Client: My target is the plasmid stabilization protein ParE from Roseovarius: MPGSYRFSRRTAERLSEIATWTNATFGPAQADRCERLFIDRLAALTEGRVQTRPLSRLTGAAHHETLTTLKVGRHLLILLPEPQGWVVIDILHDAQNLTDRDFDQEEP

My starting design is an 83-residue minibinder: SREEEERAERELQALADIIAALAKEHGSVIYMFAMRGVTKEQRKRHLERFVELLRERAPGFEITQKATPTGAITFIELVRKPQ

Predicted complex (target, then binder):
């Protein structure tokens, strides 16, 4: 059975803001391409065509060992695995310093 | 084609079952609705159908939608109605 995903409210709002900002700044064609990157990567994830990378492998922090990541263009999705799929709990710009981040307070 | 439409319907029903169950389990859910390989008109029709299926499966939930400016993504939120 293909997996599914759900979003924290914070992440859904942040993705909507990214799409809105891209549309206002670069126009609807660029916004559509940006949104398509998220759509295609998450579809690939649920279809088993891509793998996530454990957040602890990127940060070395033991408290990140339950979290995994998925790169989408210049963004990084922070994912919590569940038996039936994933919760997208945060969306970060790829250049951010991940080692000092504490995701324990961003419960789904 | 008729076969493609029937497959899409089965997939929407299966997805609606999953999302409604998650809403019931957690009291709320936010799902990113998007379809690949369809026209904008087909996506709108399928979105309307999907929401209809959710209403049938989760009658105690309020369903809201927020589309991105292009309409490629629509976030669908189910939240249990107050008693």
């Amino acid at each position: 059975m293909p997996g599914s995903y759900r979003f924290s409210r914070r992440t859904a709002e942040r993705l909507s803001e990214i799409a809105t900002w891209t549309n206002a700044t670069f126009g609807p064609a660029q916004a559509d391409r940006c949104e398509r990157l998220f759509i295609d990567r998450l579809a690939a994830l649920t279809e088993g065509r891509v793998q996530t990378r454990p957040l602890s492998r990127l940060t070395g922090a033991a408290h990140h060992e339950t979290l995994t990541t998925l790169k989408v263009g210049r963004h990084l999705l922070i994912l919590l695995p569940e038996p039936q799929g994933w919760v997208v709990i945060d969306i970060l710009h790829d250049a951010q310093n991940l080692t000092d981040r504490d995701f324990d307070q961003e419960e789904p | 084609s008729r076969e493609e439409e029937e497959r899409a319907e089965r997939e929407l029903q299966a997805l609606a079952d999953i999302i409604a169950a998650l809403a019931k389990e957690h009291g709320s859910v936010i799902y990113m609705f998007a379809m690949r390989g369809v026209t904008k008109e087909q996506r709108k029709r399928h979105l309307e159908r999907f929401v209809e299926l959710l209403r049938e499966r989760a009658p105690g939930f309020e369903i809201t939608q927020k589309a991105t400016p292009t309409g490629a993504i629509t976030f669908i939120e189910l939240v249990r109605k107050p008693q």

What does the site look like?

Consultant: A binder strand pairs with the target's strand at Phe7, while binder loops lie against a helical surface that includes the target's Glu35 and Ile39. Every structure and outcome here is predicted, and none is measured.

Client: For the first step, should I expect Ile30→Val with Pro69→Thr to boost binding?

Consultant: No, expect essentially no change. Valine keeps the backbone hydrogen bond and packing with the target's Phe7 but no longer reaches its Arg9. Threonine hydrogen-bonds to the target's Thr20, where proline rested against it. Neither edit is kept.

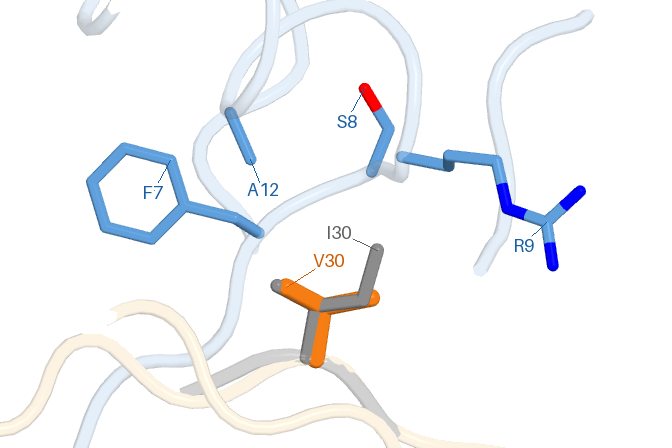
Ile30→Val, with the old side chain gray, the new one orange, and target residues Phe7, Ser8, Arg9 and Ala12 blue. Here and below, any dashes link polar atoms that lie close in one sampled model; some don't hold up in repeat predictions, and the text doesn't count them.

Client: Should I consider Ala34→Val with Arg43→Val a downgrade?

Consultant: Yes, a predicted downgrade. Binder position 34 touches the target's Ile39 either way, and replacing Arg43 removes a positive charge near the target's Arg36. That sounds helpful, so the contacts don't explain the decline. The starting design stays.

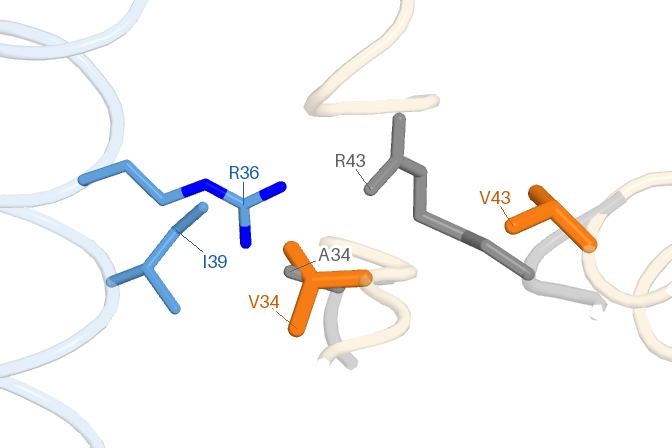
Ala34→Val and Arg43→Val, with target Arg36 and Ile39.

Client: If we introduce Ala14→Arg and Thr70→Met, should the binder improve?

Consultant: Yes, improvement is expected, and this becomes the best design so far. Binder position 14 makes no lasting contact either way. Methionine keeps threonine's packing against the target's Ala31, Asp32 and Glu35 and extends to Pro28. Threonine's hydrogen bond to Glu35 gives way to bonds from the backbone of binder residues 70 to 72. The loop also gains the target's Ser16, while shedding contacts with Ala19 and Asn23. A better-seated loop seems plausible, though neither edit is tested alone.

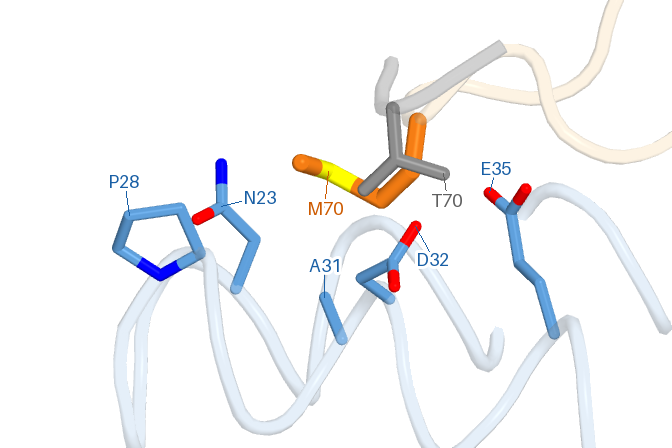
Thr70→Met, with target Asn23, Pro28, Ala31, Asp32 and Glu35.

Client: Would you expect adding Ala8→Thr and Ala72→Leu to destabilise the complex?

Consultant: No, it is likely stabilised, and both edits join the best design so far. Neither residue at binder position 8 engages the target. Leucine, like alanine, lies against the target's Glu35 and Arg36 and bonds to Glu35 through its backbone. The binder's Gly71 loses its bond to Glu35, and Pro69 leaves the target's Ser16. A larger side chain may cover this surface better, but the contacts don't settle the cause.

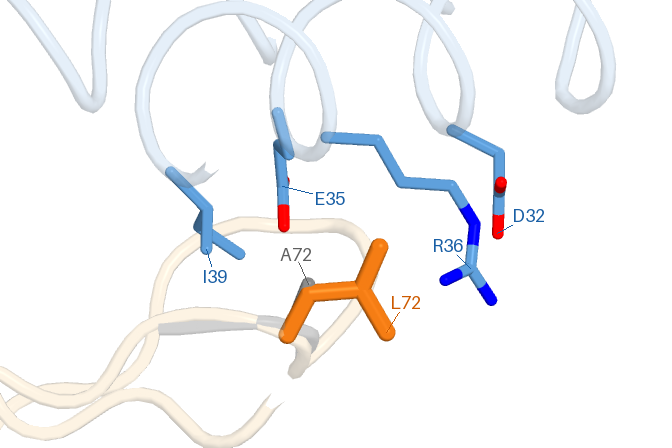
Ala72→Leu, with target Asp32, Glu35, Arg36 and Ile39.

Client: Should I expect Phe75→Tyr with Glu77→Tyr to boost binding?

Consultant: No, expect a steep decline, with no reliable placement of the binder. Phe75 sits against the target's Phe7, Ala12 and Leu15, and Glu77 forms a salt bridge with its Arg9. Pushing a hydroxyl into that nonpolar patch could be costly, as could losing the charge pair.

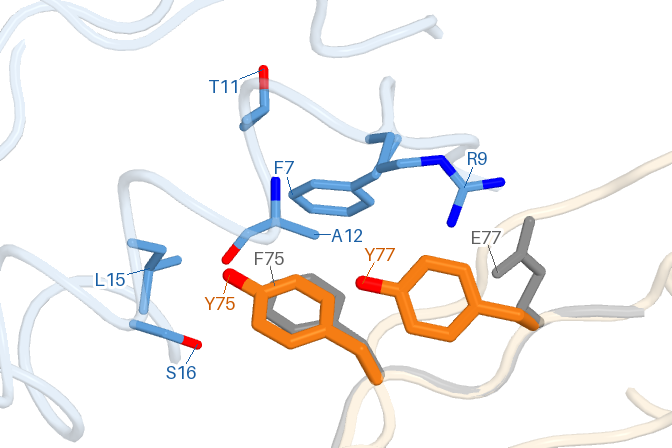
Phe75→Tyr and Glu77→Tyr laid onto the earlier design's pose, with target Phe7, Arg9, Ala12 and Leu15.

Client: Is Met35→Arg with Glu62→Arg a downgrade from the best design so far?

Consultant: No, it is predicted to be a lateral move, and isn't carried forward. Neither binder position holds on to the target before or after, which probably explains why the charge changes are tolerated.

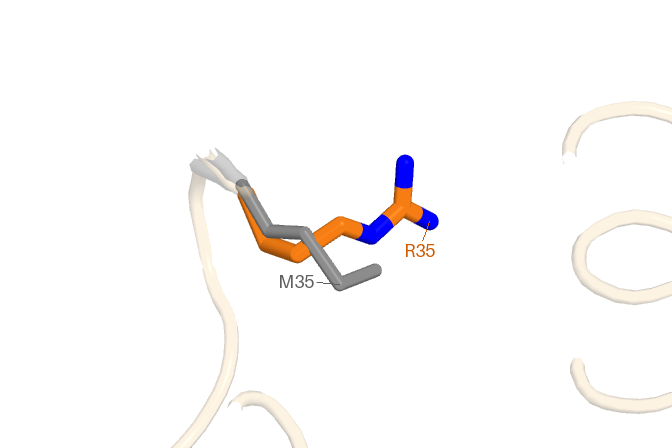
Met35→Arg, with no target residue near enough to draw.

Client: If we introduce Leu22→Glu and Ala34→Ser, should we expect improvement?

Consultant: No, expect a decline. Glutamate keeps leucine's contact with the target's Arg6 and adds a hydrogen bond to its Ser4, while serine still meets its Ile39. Nothing there clearly accounts for the loss. Both valine and serine at binder position 34 appear in poorer variants, hinting that alanine fits best, but each has a companion edit.

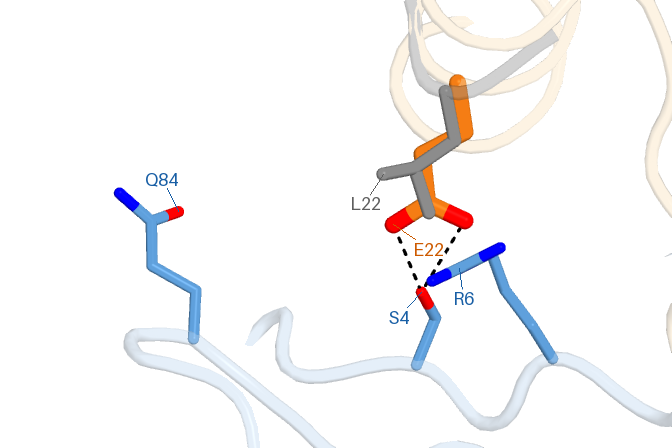
Leu22→Glu, with target Ser4, Arg6 and Gln84.

Client: Would Met70→Ile with Phe75→Ser destabilise the complex?

Consultant: Yes, it is likely destabilised severely, and no dependable bound arrangement emerges. Serine is too small and polar to replace the ring against the target's Phe7, Ala12 and Leu15. Branched isoleucine might also disturb the loop where methionine reaches the target's Pro28. Either could be responsible.

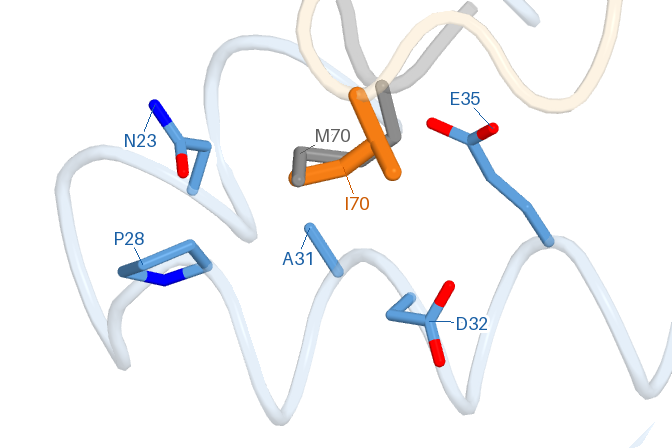
Met70→Ile, with target Asn23, Pro28, Ala31, Asp32 and Glu35.

Client: Should I expect a boost from Gly71→Val with Glu77→Pro?

Consultant: No, expect a large decline. Valine, like glycine, only grazes the target's Glu35, while proline gives up the salt bridge to its Arg9. Backbone strain may contribute too: proline suits strands poorly, and valine cannot adopt many of the turns open to glycine.

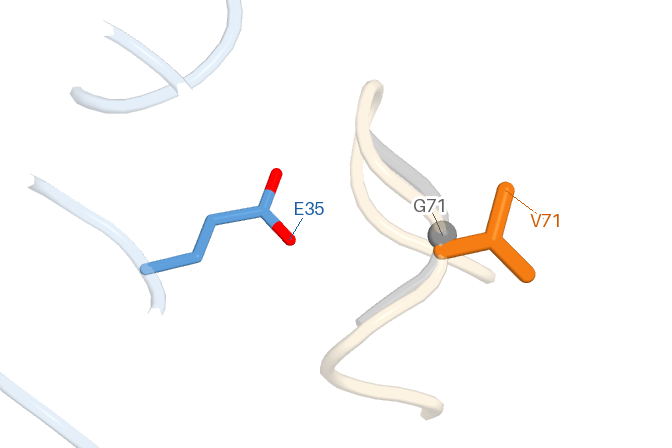
Gly71→Val, with target Glu35.

Client: Should Ile18→Gln with Leu72→Asn count as a downgrade?

Consultant: No, this step is modelled as essentially level, so it isn't adopted. Binder position 18 trades packing against the target's Met1 for a faint touch on Ser4. Asparagine keeps leucine's contacts and adds hydrogen bonds to the target's Asp32, Glu35 and Arg36. Such bonds compete with water, which may be why they bring no evident gain.

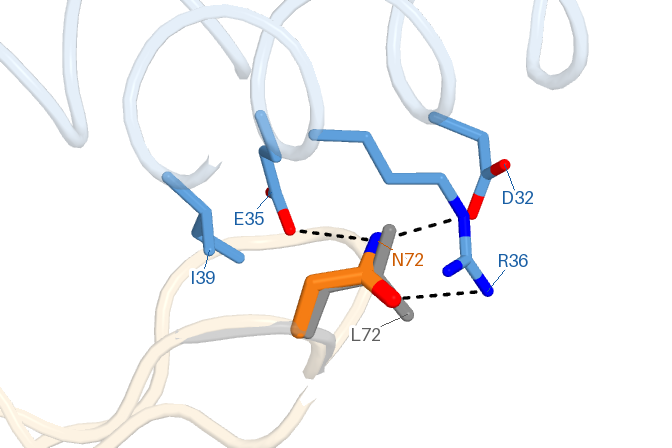
Leu72→Asn, with target Asp32, Glu35, Arg36 and Ile39.

Client: If we introduce Val29→Pro and Ile73→Val, should the binder improve?

Consultant: No, expect it to fare much worse. Ile73 spans the target's Leu15, Glu35 and Ile39, whereas the shorter valine reaches only Ile39. Proline keeps Val29's contact with the target's Arg6, but the binder's His26 loses its own. Thinner packing and a distorted strand are both plausible causes.

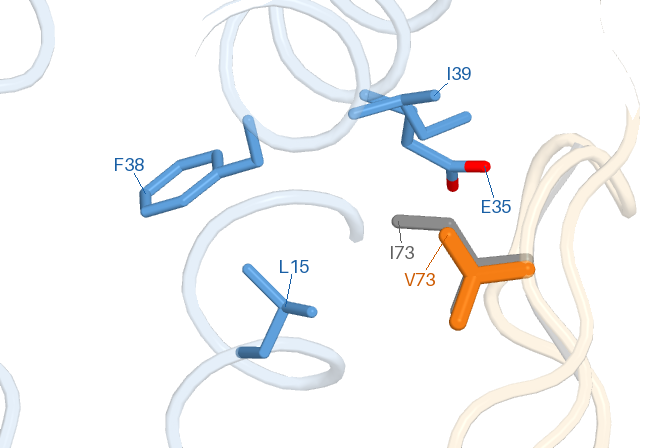
Ile73→Val, with target Leu15, Glu35, Phe38 and Ile39.

Client: Would you expect Leu72→Met with Ile73→Leu to destabilise the complex?

Consultant: Yes, it is likely destabilised a great deal. Methionine preserves the contacts at binder position 72 and adds the target's Ile39. Leucine at 73 keeps the target's Glu35 and Ile39 but misses Leu15, as valine does. That suggests isoleucine's particular shape matters, though the edit isn't isolated.

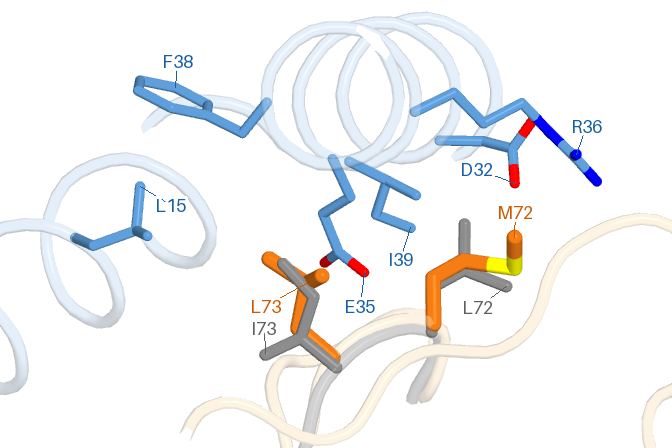
Leu72→Met and Ile73→Leu, with target Leu15, Glu35, Arg36 and Ile39.

Client: Should Tyr31→Asn with Thr68→Asp boost binding?

Consultant: No, expect a sharp drop. Asparagine bonds to the target's backbone at Gly3 and Tyr5, where tyrosine only brushes Tyr5. But aspartate replaces threonine's hydrogen bond to the target's Glu35 with a negative charge that probably repels it. The binder's Arg36 also loses its salt bridge to the target's Glu47.

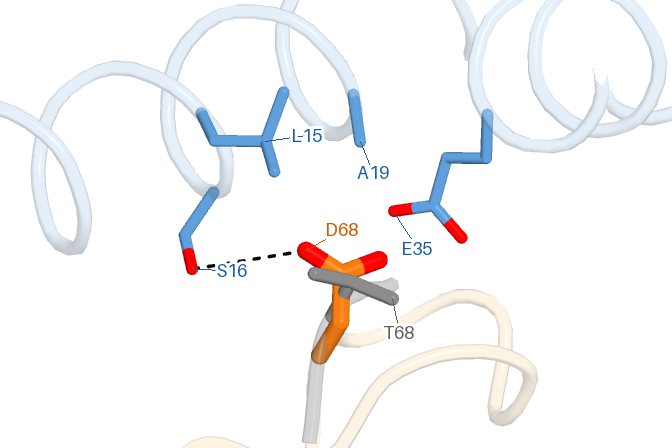
Thr68→Asp, with target Leu15, Ser16, Ala19 and Glu35.

Client: Would Pro69→Met with Phe75→Leu be a downgrade?

Consultant: Yes, a downgrade is predicted. Methionine keeps proline's contacts with the target's Ala19 and Thr20 and adds Asn23. Leucine still meets the target's Phe7 and Ala12 but falls short of Leu15, so it may underfill the space phenylalanine occupies.

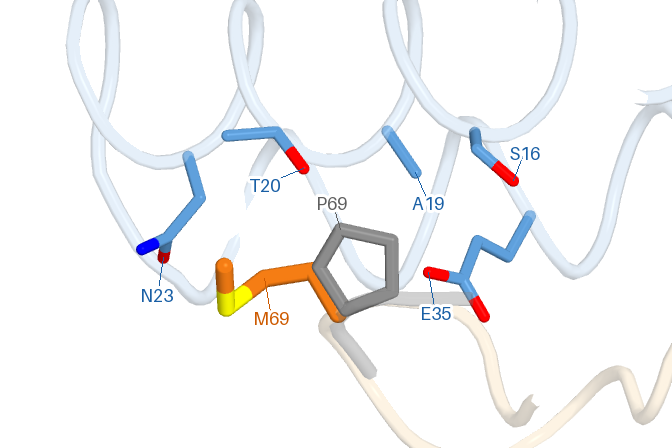
Pro69→Met, with target Ser16, Ala19, Thr20 and Asn23.

Client: If we combine Ile73→Val and Glu77→Ala, should we expect improvement?

Consultant: No, expect a major decline. Valine again loses the target's Leu15 and Glu35, and alanine cannot pair with its Arg9. This step removes packing and a salt bridge together, so their costs can't be separated.

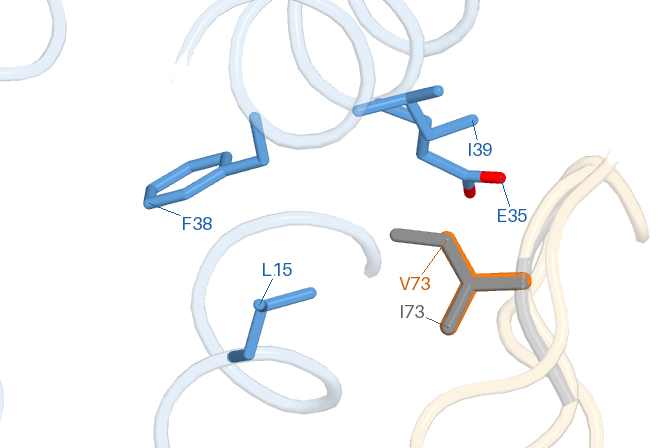
Ile73→Val, with target Leu15, Glu35, Phe38 and Ile39.

Client: Would His26→Ser and Arg36→Phe in the binder destabilise the complex?

Consultant: Yes, it is likely far less stable. Serine scarcely reaches the target's Arg6, which histidine rests against. Phenylalanine packs against the target's Arg36, Ile39 and Asp40, but forfeits arginine's contact with Ala43 and salt bridge to Glu47. Escaping the like charge of the target's Arg49 apparently doesn't make up for these losses.

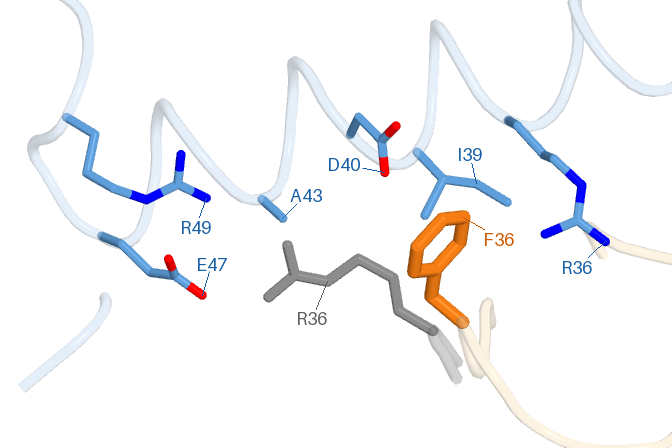
Binder Arg36→Phe, with target Arg36, Ile39, Asp40, Ala43, Glu47 and Arg49.

Client: Should I expect His26→Thr with Met32→Ser to boost binding?

Consultant: No, expect a heavy loss. Threonine lets go of the target's Arg6. Serine bonds to the target's Tyr5 and still touches Phe7, but lacks methionine's reach to Leu42. The binder's Val29 also leaves Arg6, and its Ile30 loses the backbone bond to Phe7, suggesting that the strand pairing loosens.

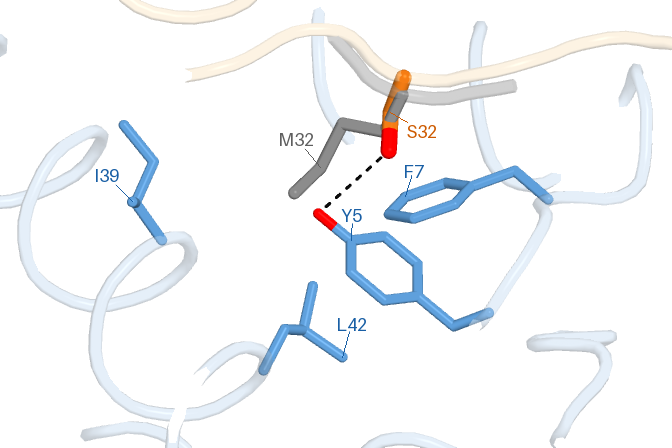
Met32→Ser, with target Tyr5, Phe7, Ile39 and Leu42.

Client: Should I consider Leu22→Lys with Met32→Lys a downgrade?

Consultant: Yes, a severe one is predicted, with no trustworthy binding position. Leu22 lies against the target's Arg6, and Met32 against its Phe7 and Leu42. The lysines would put positive charge beside an arginine and into a hydrophobic patch, and both are probably unfavorable.

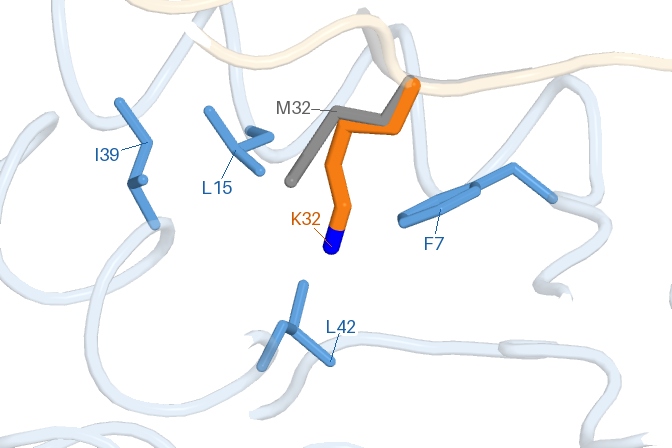
Met32→Lys laid onto the earlier design's pose, with target Phe7, Leu15, Ile39 and Leu42.

Client: If we introduce Met32→Asn and Thr68→Lys, should the binder improve?

Consultant: No, expect a large decline, with the binder's placement uncertain. Lysine might seem a good partner for the target's Glu35, but it may not fit where threonine makes its hydrogen bond. Asparagine, like serine and lysine at binder position 32, probably suits the target's Phe7 and Leu42 poorly.

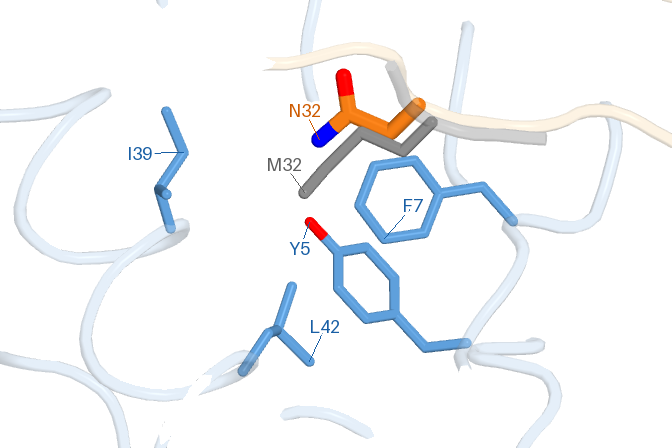
Met32→Asn, with target Tyr5, Phe7, Ile39 and Leu42.

Client: Which design comes out best overall?

Consultant: The one carrying Ala8→Thr, Ala14→Arg, Thr70→Met and Ala72→Leu. It is predicted to be far better than the start, with a confidently modelled interface. Its sequence is: SREEEERTERELQRLADIIAALAKEHGSVIYMFAMRGVTKEQRKRHLERFVELLRERAPGFEITQKATPMGLITFIELVRKPQ

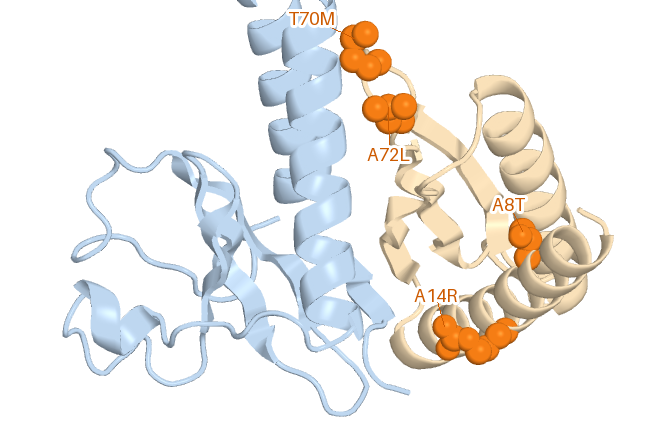
The whole final complex, with the target pale blue, the binder pale orange, and side chains that differ from the start as orange spheres.

Client: So what does this target want from a binder?

Consultant: The predictions favor a paired strand beside well-fitted hydrophobic side chains, although paired edits make each residue's role an inference. The binder's Ile30 supplies the backbone bond to the target's Phe7, and valine appears to serve too. Binder Met32, Ile73 and Phe75 cover the target's Phe7, Leu15, Ile39 and Leu42, with a long nonpolar chain favored at 32, isoleucine's branching at 73 and a plain aromatic ring at 75.

Around the target's Glu35, they favor a neutral hydrogen-bonding residue at binder position 68, methionine at 70, glycine at 71, and leucine or asparagine at 72. At the edges, keep the binder's Arg36 paired with the target's Glu47, its Glu77 with the target's Arg9, and its Leu22 and His26 against the target's Arg6.

In the binder, the predictions argue against polar residues at 32, anything larger than alanine at 34, charge at 68, proline in the strands, and replacements at 73 or 75 that no longer reach the target's Leu15.